Nanobody edits against a putative pterin-4-alpha-carbinolamine dehydratase

Target sequence: MATQTPEPQSPETLTKKKCEPCEGGVDPYTREQSEAQLKNLPGWKLTDDGQRIRKQWTVKDFMAGMDFFNKCAEVAEADGHHPDLHIEGYRNASVELWTHAIGGLSENDFILAAKIDQLPIETKE

Starting nanobody, numbered sequentially along the chain: QVQLVESGGGLVQTGDSLRLSCAASGRTRSVFTMGWFRQAPGKERELVAAISSLLNEEYYADFAKGRFTISRDNAKNMLYLRMSSLKPEDTAVYYCAASYAVVITTKAEDYDYWGQGTQVTVSS

The predicted pose of the binder on its target:
């Protein structure tokens, strides 16, 4: 039996990867694995059911949120892995990631989270 | 997969200018960072300049600042390096490279695709 737990990946390592198609039958990250990985992704939170990760920003204005999300879309289309994007109250932007094919979290969700963290966003200070 | 093909190298004299071109084809949307590296005989491959297509940010090595300009044409999938005030120490094989990274990286090992290189020789 494998006795080594893979080390959580750094943001630098994650952002250098490309998301790969995730087929059904692959086990999702456990809550423990997800929490360990999230220590390297400040601001991303695990949902109560352990199946998704989410991050929020208060953006400068509605267009700042839209500009940020257009860049998120470019990364998502390039990697073939897509987030849920929300703007509520015109300035409350959030991104939620999960892998539908497995009903939970895959490495792709953390790769995309790390890439999204590198994108410019104008926030309210 | 991404294919990169460089052109524009050659023999020039000190003080001349030269423009290198890199044509990218294939799944070019998968690579956000492109750069030019160079390798002189007996030396390691070193980054000259890089550009992030998504962030529209540029990086230049110290020896290139003020003399070299990186640019890209998204419509044509072309990367350029305009080199001016060339010196004999700029003599090297110049390589076009591309990376999955969104933020510019300066390490050759972080680039996933490479061209075959184009020789630039600067004579006295």
């Amino acid at each position: 039996m494998a006795t080594q737990t893979p080390e959580p990946q750094s943001p630098e390592t994650l952002t250098k990867k490309k998301c790969e198609p995730c087929e059904g039958g692959v086990d999702p990250y456990t809550r423990e694995q997800s929490e360990a990985q999230l220590k390297n992704l400040p601001g991303w939170k695990l949902t109560d059911d352990g199946q998704r990760i989410r991050k929020q920003w208060t953006v400068k204005d509605f267009m700042a949120g839209m500009d940020f999300f257009n860049k998120c879309a470019e990364v998502a289309e390039a990697d073939g892995h897509h987030p849920d994007l929300h703007i509520e109250g015109y300035r409350n932007a959030s991104v939620e990631l999960w892998t539908h094919a497995i009903g939970g979290l895959s490495e792709n969700d953390f790769i995309l989270a790390a890439k999204i963290d590198q994108l410019p966003i104008e926030t309210k200070e | 997969q991404v294919q990169l093909v460089e052109s524009g190298g050659g023999l020039v004299q000190t003080g001349d200018s030269l423009r290198l071109s890199c044509a990218a084809s294939g799944r070019t949307r998968s690579v956000f960072t492109m750069g030019w590296f160079r390798q002189a005989p007996g030396k390691e491959r070193e980054l000259v300049a890089a550009i992030s297509s998504l962030l529209n940010e540029e990086y230049y090595a110290d020896f290139a600042k003020g003399r070299f300009t990186i640019s890209r044409d998204n419509a044509k999938n072309m990367l350029y390096l305009r080199m001016s005030s060339l010196k004999p120490e700029d003599t090297a094989v110049y390589y076009c490279a591309a990376s999955y990274a969104v933020v510019i990286t300066t390490k050759a090992e972080d680039y996933d695709y490479w061209g075959q290189g184009t020789q630039v020789t600067v004579s006295s």

All structures and binding outcomes here are computational predictions, and none has been measured.

Round 1. What happens with S30I+Y100F, in the nanobody's CDR1 and CDR3? Result: Predicted affinity is about the same, and the starting design remains the running best. Ser30 grazes the target's Lys18 and Ala78, while Ile30 grazes only Ala78. Phe100 lies against Lys18 as Tyr100 does, though the binder's Val102 loses contact with target Lys115. The tyrosine hydroxyl may be dispensable, but the two edits could mask each other.

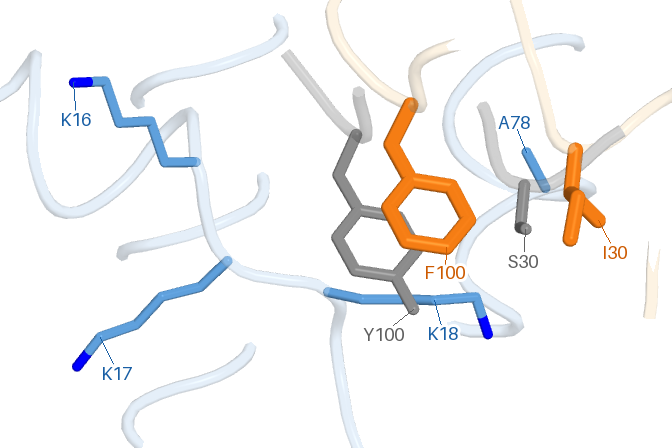
S30I+Y100F near target Lys16, Lys17, Lys18 and Ala78, with old side chains in gray, new ones in orange and target residues in blue. Dashes in these pictures mark polar contacts in a single prediction; the text counts only contacts that most of the models share.

Round 2. What if a large side chain shrinks in CDR1 and a small one grows in CDR3, with F32V+V102Y? Result: This is a far poorer predicted binder, and the pair is dropped. In the running best, Phe32 rests on the target's helical Glu74, Val75 and Ala78, and Val102 on Lys115. The variant cannot be placed reliably on the target, and this round alone cannot say which edit is responsible.

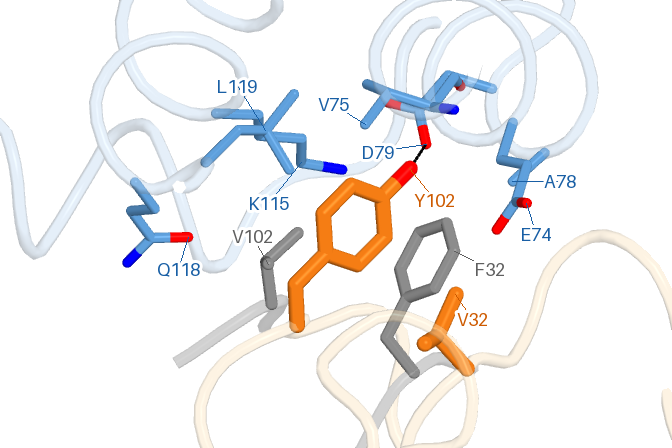
F32V+V102Y with target Glu74, Val75, Ala78 and Lys115.

Round 3. How does F32V fare alone? Result: Predicted affinity is essentially unchanged, and the edit is not kept. Val32 gives up the ring's packing against the target helix and only brushes Ala78, so the ring seems to add little overall. The loss in round 2 therefore points to V102Y, alone or in combination, perhaps because tyrosine is too bulky beside target Lys115.

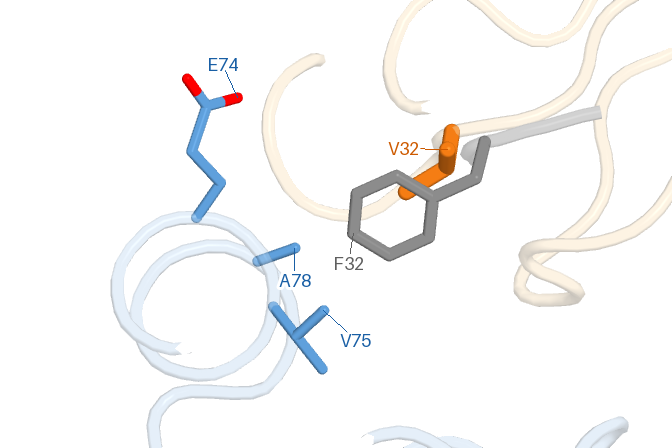
F32V beside target Glu74, Val75 and Ala78.

Round 4. What about S30L+K107N, in CDR1 and CDR3? Result: Predicted affinity is lower, so both edits are dropped. Ser30 has only glancing contact with target Lys18 and Ala78, and Lys107 has no consistent partner. With no dependable model of the new complex, we cannot separate the effect of added bulk from that of lost charge.

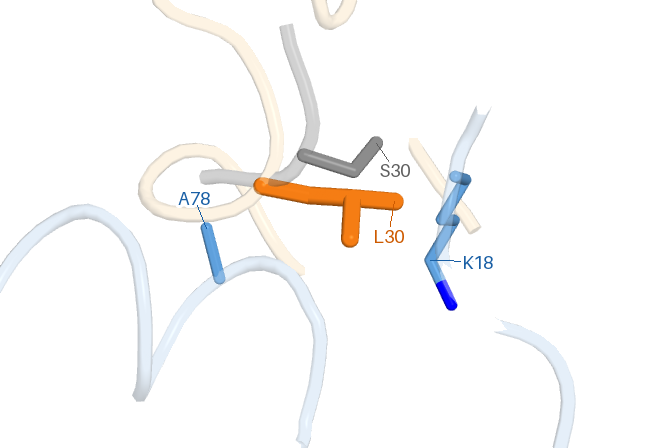
S30L with target Lys18 and Ala78.

Round 5. What does F32L do in CDR1? Result: It gives a better predicted binder and becomes the running best. Leu32 packs against target Ala78 without the phenylalanine's contacts to Glu74 and Val75, so more contact is not the explanation. Leucine reaches farther than valine and is more flexible than an aromatic ring, which may let it sit more comfortably on this helix.

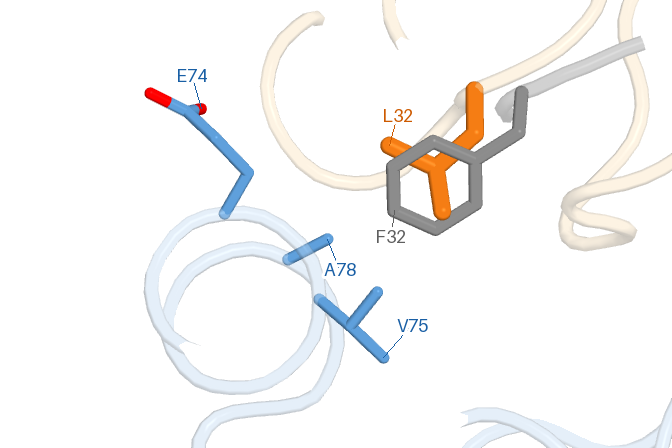
F32L beside target Glu74, Val75 and Ala78.

Round 6. How does the same aromatic-to-leucine change play out in CDR3, as Y100L? Result: Predicted affinity falls, and Tyr100 stays. Leu100 still meets target Lys18, but the binder's Val102 loses its packing on Lys115 and Asp110 its packing on Lys16. A flat ring suits the hydrocarbon stem of a lysine, and here it may also help hold CDR3 in position.

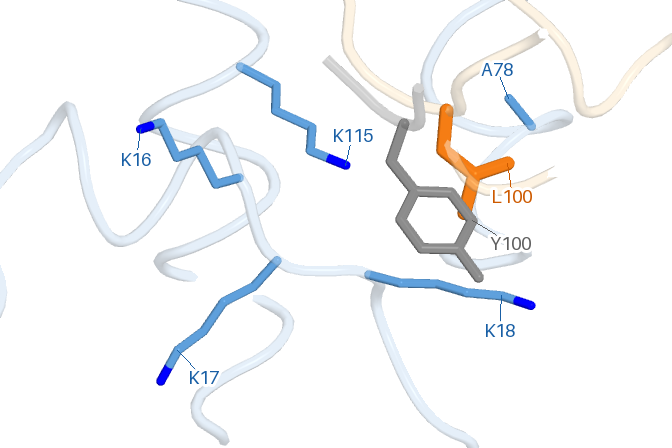
Y100L with target Lys16, Lys17, Lys18 and Lys115.

Round 7. What follows from L54M+L55G, at neighboring CDR2 positions? Result: The design is a much poorer predicted binder and is set aside. In the running best, Leu54 lies against the target's helical Lys71 and Glu74, and Leu55 lightly touches loop residues Leu119 and Pro120. The variant has no trustworthy docked arrangement. Methionine changes the side chain's shape, while glycine removes a side chain and loosens the backbone, and either could be costly.

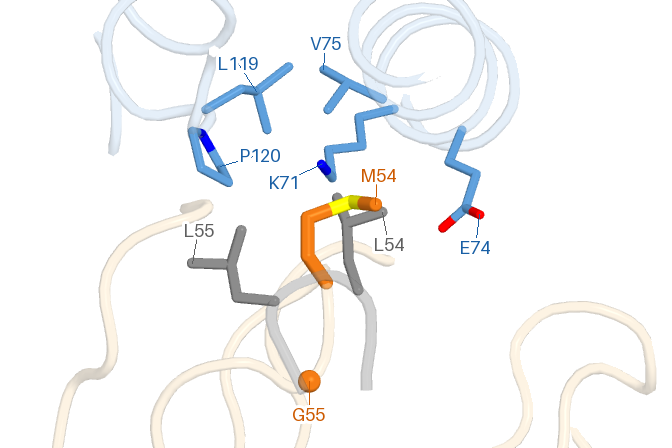
L54M+L55G near target Lys71, Glu74, Leu119 and Pro120.

Round 8. What happens when V103A trims a CDR3 side chain? Result: Predicted affinity holds about level, and the running best is unchanged. Val103 packs against the target's helical Gln118, which Ala103 hardly reaches. The binder's Arg29 also loses a contact with target Glu77. Neither contact appears to contribute much.

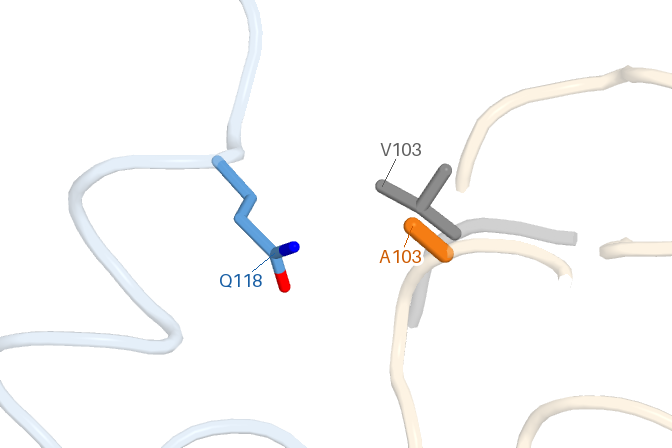
V103A beside target Gln118.

Round 9. What about R29K+D110L, which swaps one positive residue for another in CDR1 and removes a negative charge in CDR3? Result: Predicted affinity is far lower, and neither edit is kept. Arg29 rests against target Glu77, while Asp110 packs on and forms a salt bridge with target Lys16. Leucine cannot make that bridge, a plausible cause of the loss. However, the new complex is too uncertain to inspect, and neither edit is isolated.

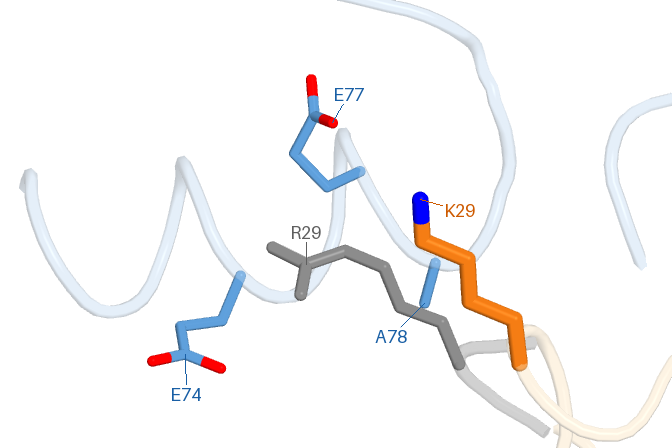
R29K with target Glu74, Glu77 and Ala78.

Round 10. How does CDR1 respond to S30P? Result: This is a poorer predicted binder, so Ser30 stays. In the running best, serine packs against target Lys18, and proline keeps that contact and adds Ala78. The contacts do not explain the decline. Proline restricts the backbone and lacks an amide hydrogen, which may not suit this loop.

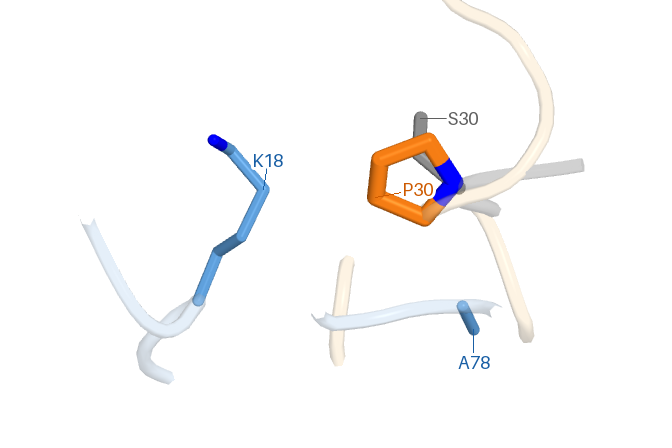
S30P with target Lys18 and Ala78.

Round 11. What comes of T33V+D112A, which replaces a polar residue in CDR1 and an acidic one in CDR3? Result: Predicted affinity is higher, and both edits join F32L in the running best. Neither position has a lasting target contact, before or after. Elsewhere, the binder's Leu32 and Val102 both gain packing on target Val75, while Arg29 leaves Glu77. The effect seems indirect, perhaps a shift in the loops that brings nonpolar side chains together, and neither edit can be credited alone.

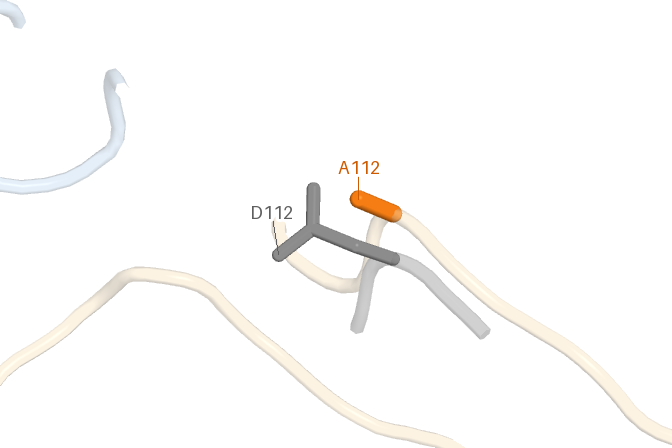
D112A, with no target residue close enough to be drawn.

Round 12. What does shortening a CDR2 side chain with L54A do? Result: The design is a poorer predicted binder, and Leu54 is retained. Leucine packs against target Lys71 and Glu74, whereas alanine only skims them. Both target residues have hydrocarbon stems beneath their charged tips, and a single methyl group probably covers too little of that surface.

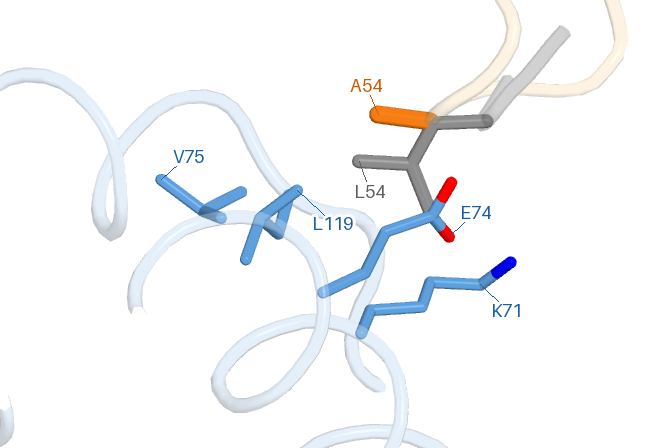
L54A with target Lys71, Glu74, Val75 and Leu119.

Round 13. What happens when Y100D puts a negative charge into CDR3? Result: Predicted affinity is lower, and the edit is dropped. In the running best, Tyr100 packs on the target's loop residues Lys17 and Lys18 and makes a backbone hydrogen bond to Lys115. Asp100 keeps that bond and the Lys18 packing, and adds a salt bridge to Lys18. But the Lys17 contact goes, as does the binder's Ser30 contact with Lys18. The charge pair apparently cannot replace the ring's broad surface.

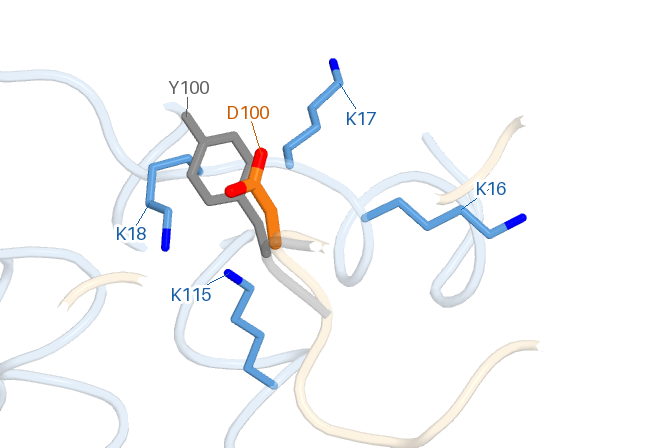
Y100D with target Lys16, Lys17, Lys18 and Lys115.

Round 14. How does a small polar side chain fare in CDR2, with L54T? Result: It makes a poorer predicted binder, so leucine stays. In place of leucine's packing, Thr54 has a backbone hydrogen bond to target Lys71 and a hydrogen bond to Glu74. Such bonds compete with water and may bring little net gain. Together with L54A, this suggests that the site favors nonpolar bulk.

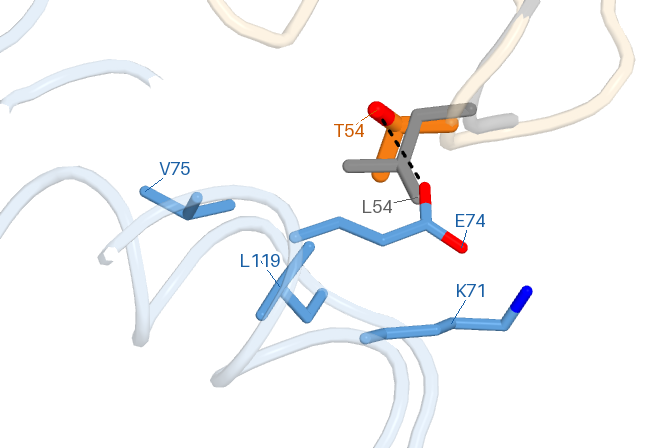
L54T with target Lys71, Glu74, Val75 and Leu119.

Round 15. What is the effect of removing a positive charge from CDR1 with R27T? Result: Predicted affinity is much the same, and Arg27 remains. Arginine sits close to the like charge of target Lys18, while Thr27 makes no persistent contact. Any repulsion seems minor, possibly because both long side chains can turn toward water.

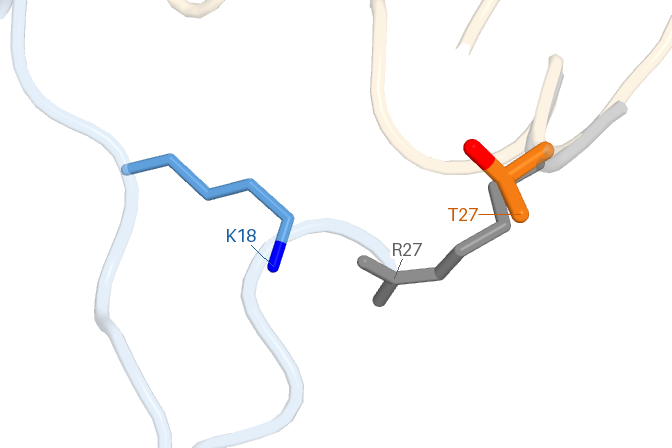
R27T near target Lys18.

Round 16. What if R27A+Y100R takes an arginine out of CDR1 and puts one into CDR3? Result: Predicted affinity drops sharply, and the pair is discarded. Ala27 removes the like-charge pairing with target Lys18 and makes no regular contact. Arg100 keeps the Lys18 packing and the backbone bond to Lys115 but loses Lys17, and the binder's Ser30 comes off Lys18. Since R27T was tolerated, the likelier cause is Y100R, which removes the ring and puts a positive charge among lysines, though it is not tested alone.

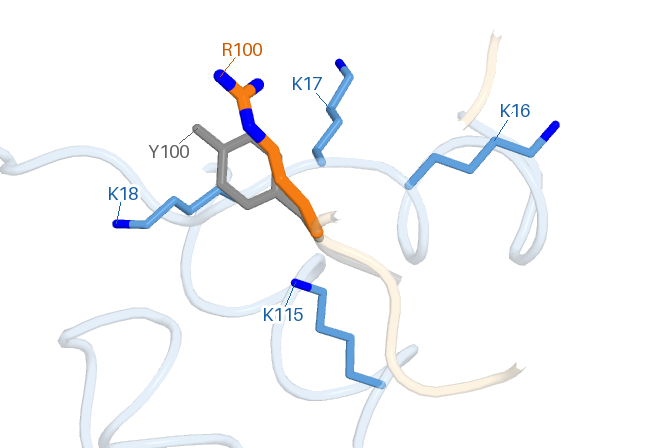
Y100R with target Lys16, Lys17, Lys18 and Lys115.

Round 17. What happens when S30G removes a CDR1 side chain? Result: The variant is a poorer predicted binder, and Ser30 is kept. Serine's packing on target Lys18 gives way to a faint touch on Ala78. Lost contact and a looser backbone may both contribute, but Lys18 contact cannot be the whole story: proline kept it and still lowered predicted affinity.

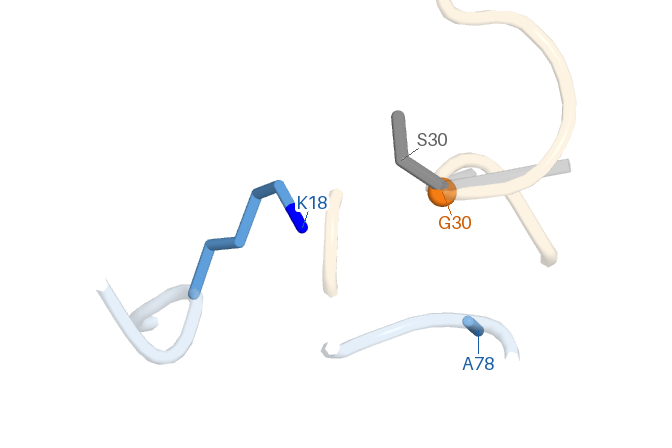
S30G with target Lys18 and Ala78.

The best design overall comes from round 11 and carries F32L+T33V+D112A. It is a far better predicted binder than the starting nanobody, although confidence in its modelled interface is only moderate.

Final sequence: QVQLVESGGGLVQTGDSLRLSCAASGRTRSVLVMGWFRQAPGKERELVAAISSLLNEEYYADFAKGRFTISRDNAKNMLYLRMSSLKPEDTAVYYCAASYAVVITTKAEDYAYWGQGTQVTVSS

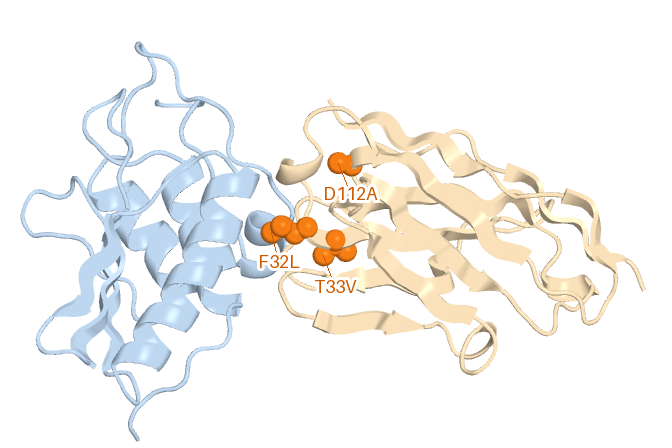
The whole final complex, with the target in pale blue, the binder in pale orange and side chains that differ from the start as orange spheres.

What does this target want from a binder? Along its helical surface, the predictions favor medium-sized nonpolar side chains: Leu32 on target Val75 and Ala78, Leu54 on Lys71 and Glu74, and Val102 on Val75 and Lys115. Leu55 adds packing on target Pro120. At the target's run of lysines, they favor an aromatic ring at binder position 100, against Lys17 and Lys18, with Ser30 alongside. Asp110 is worth keeping for its salt bridge to Lys16, though it was changed only as part of a pair. Val33 and Ala112 are favored together without steadily touching the target, while positions 27 and 103 tolerate the smaller residues tried.

The predictions argue against leucine or a charged residue at position 100, alanine or threonine at 54, proline or glycine at 30, and probably a bulky ring at 102. At positions 54 and 100, they favor keeping well-fitted packing over trading it for a new hydrogen bond or salt bridge.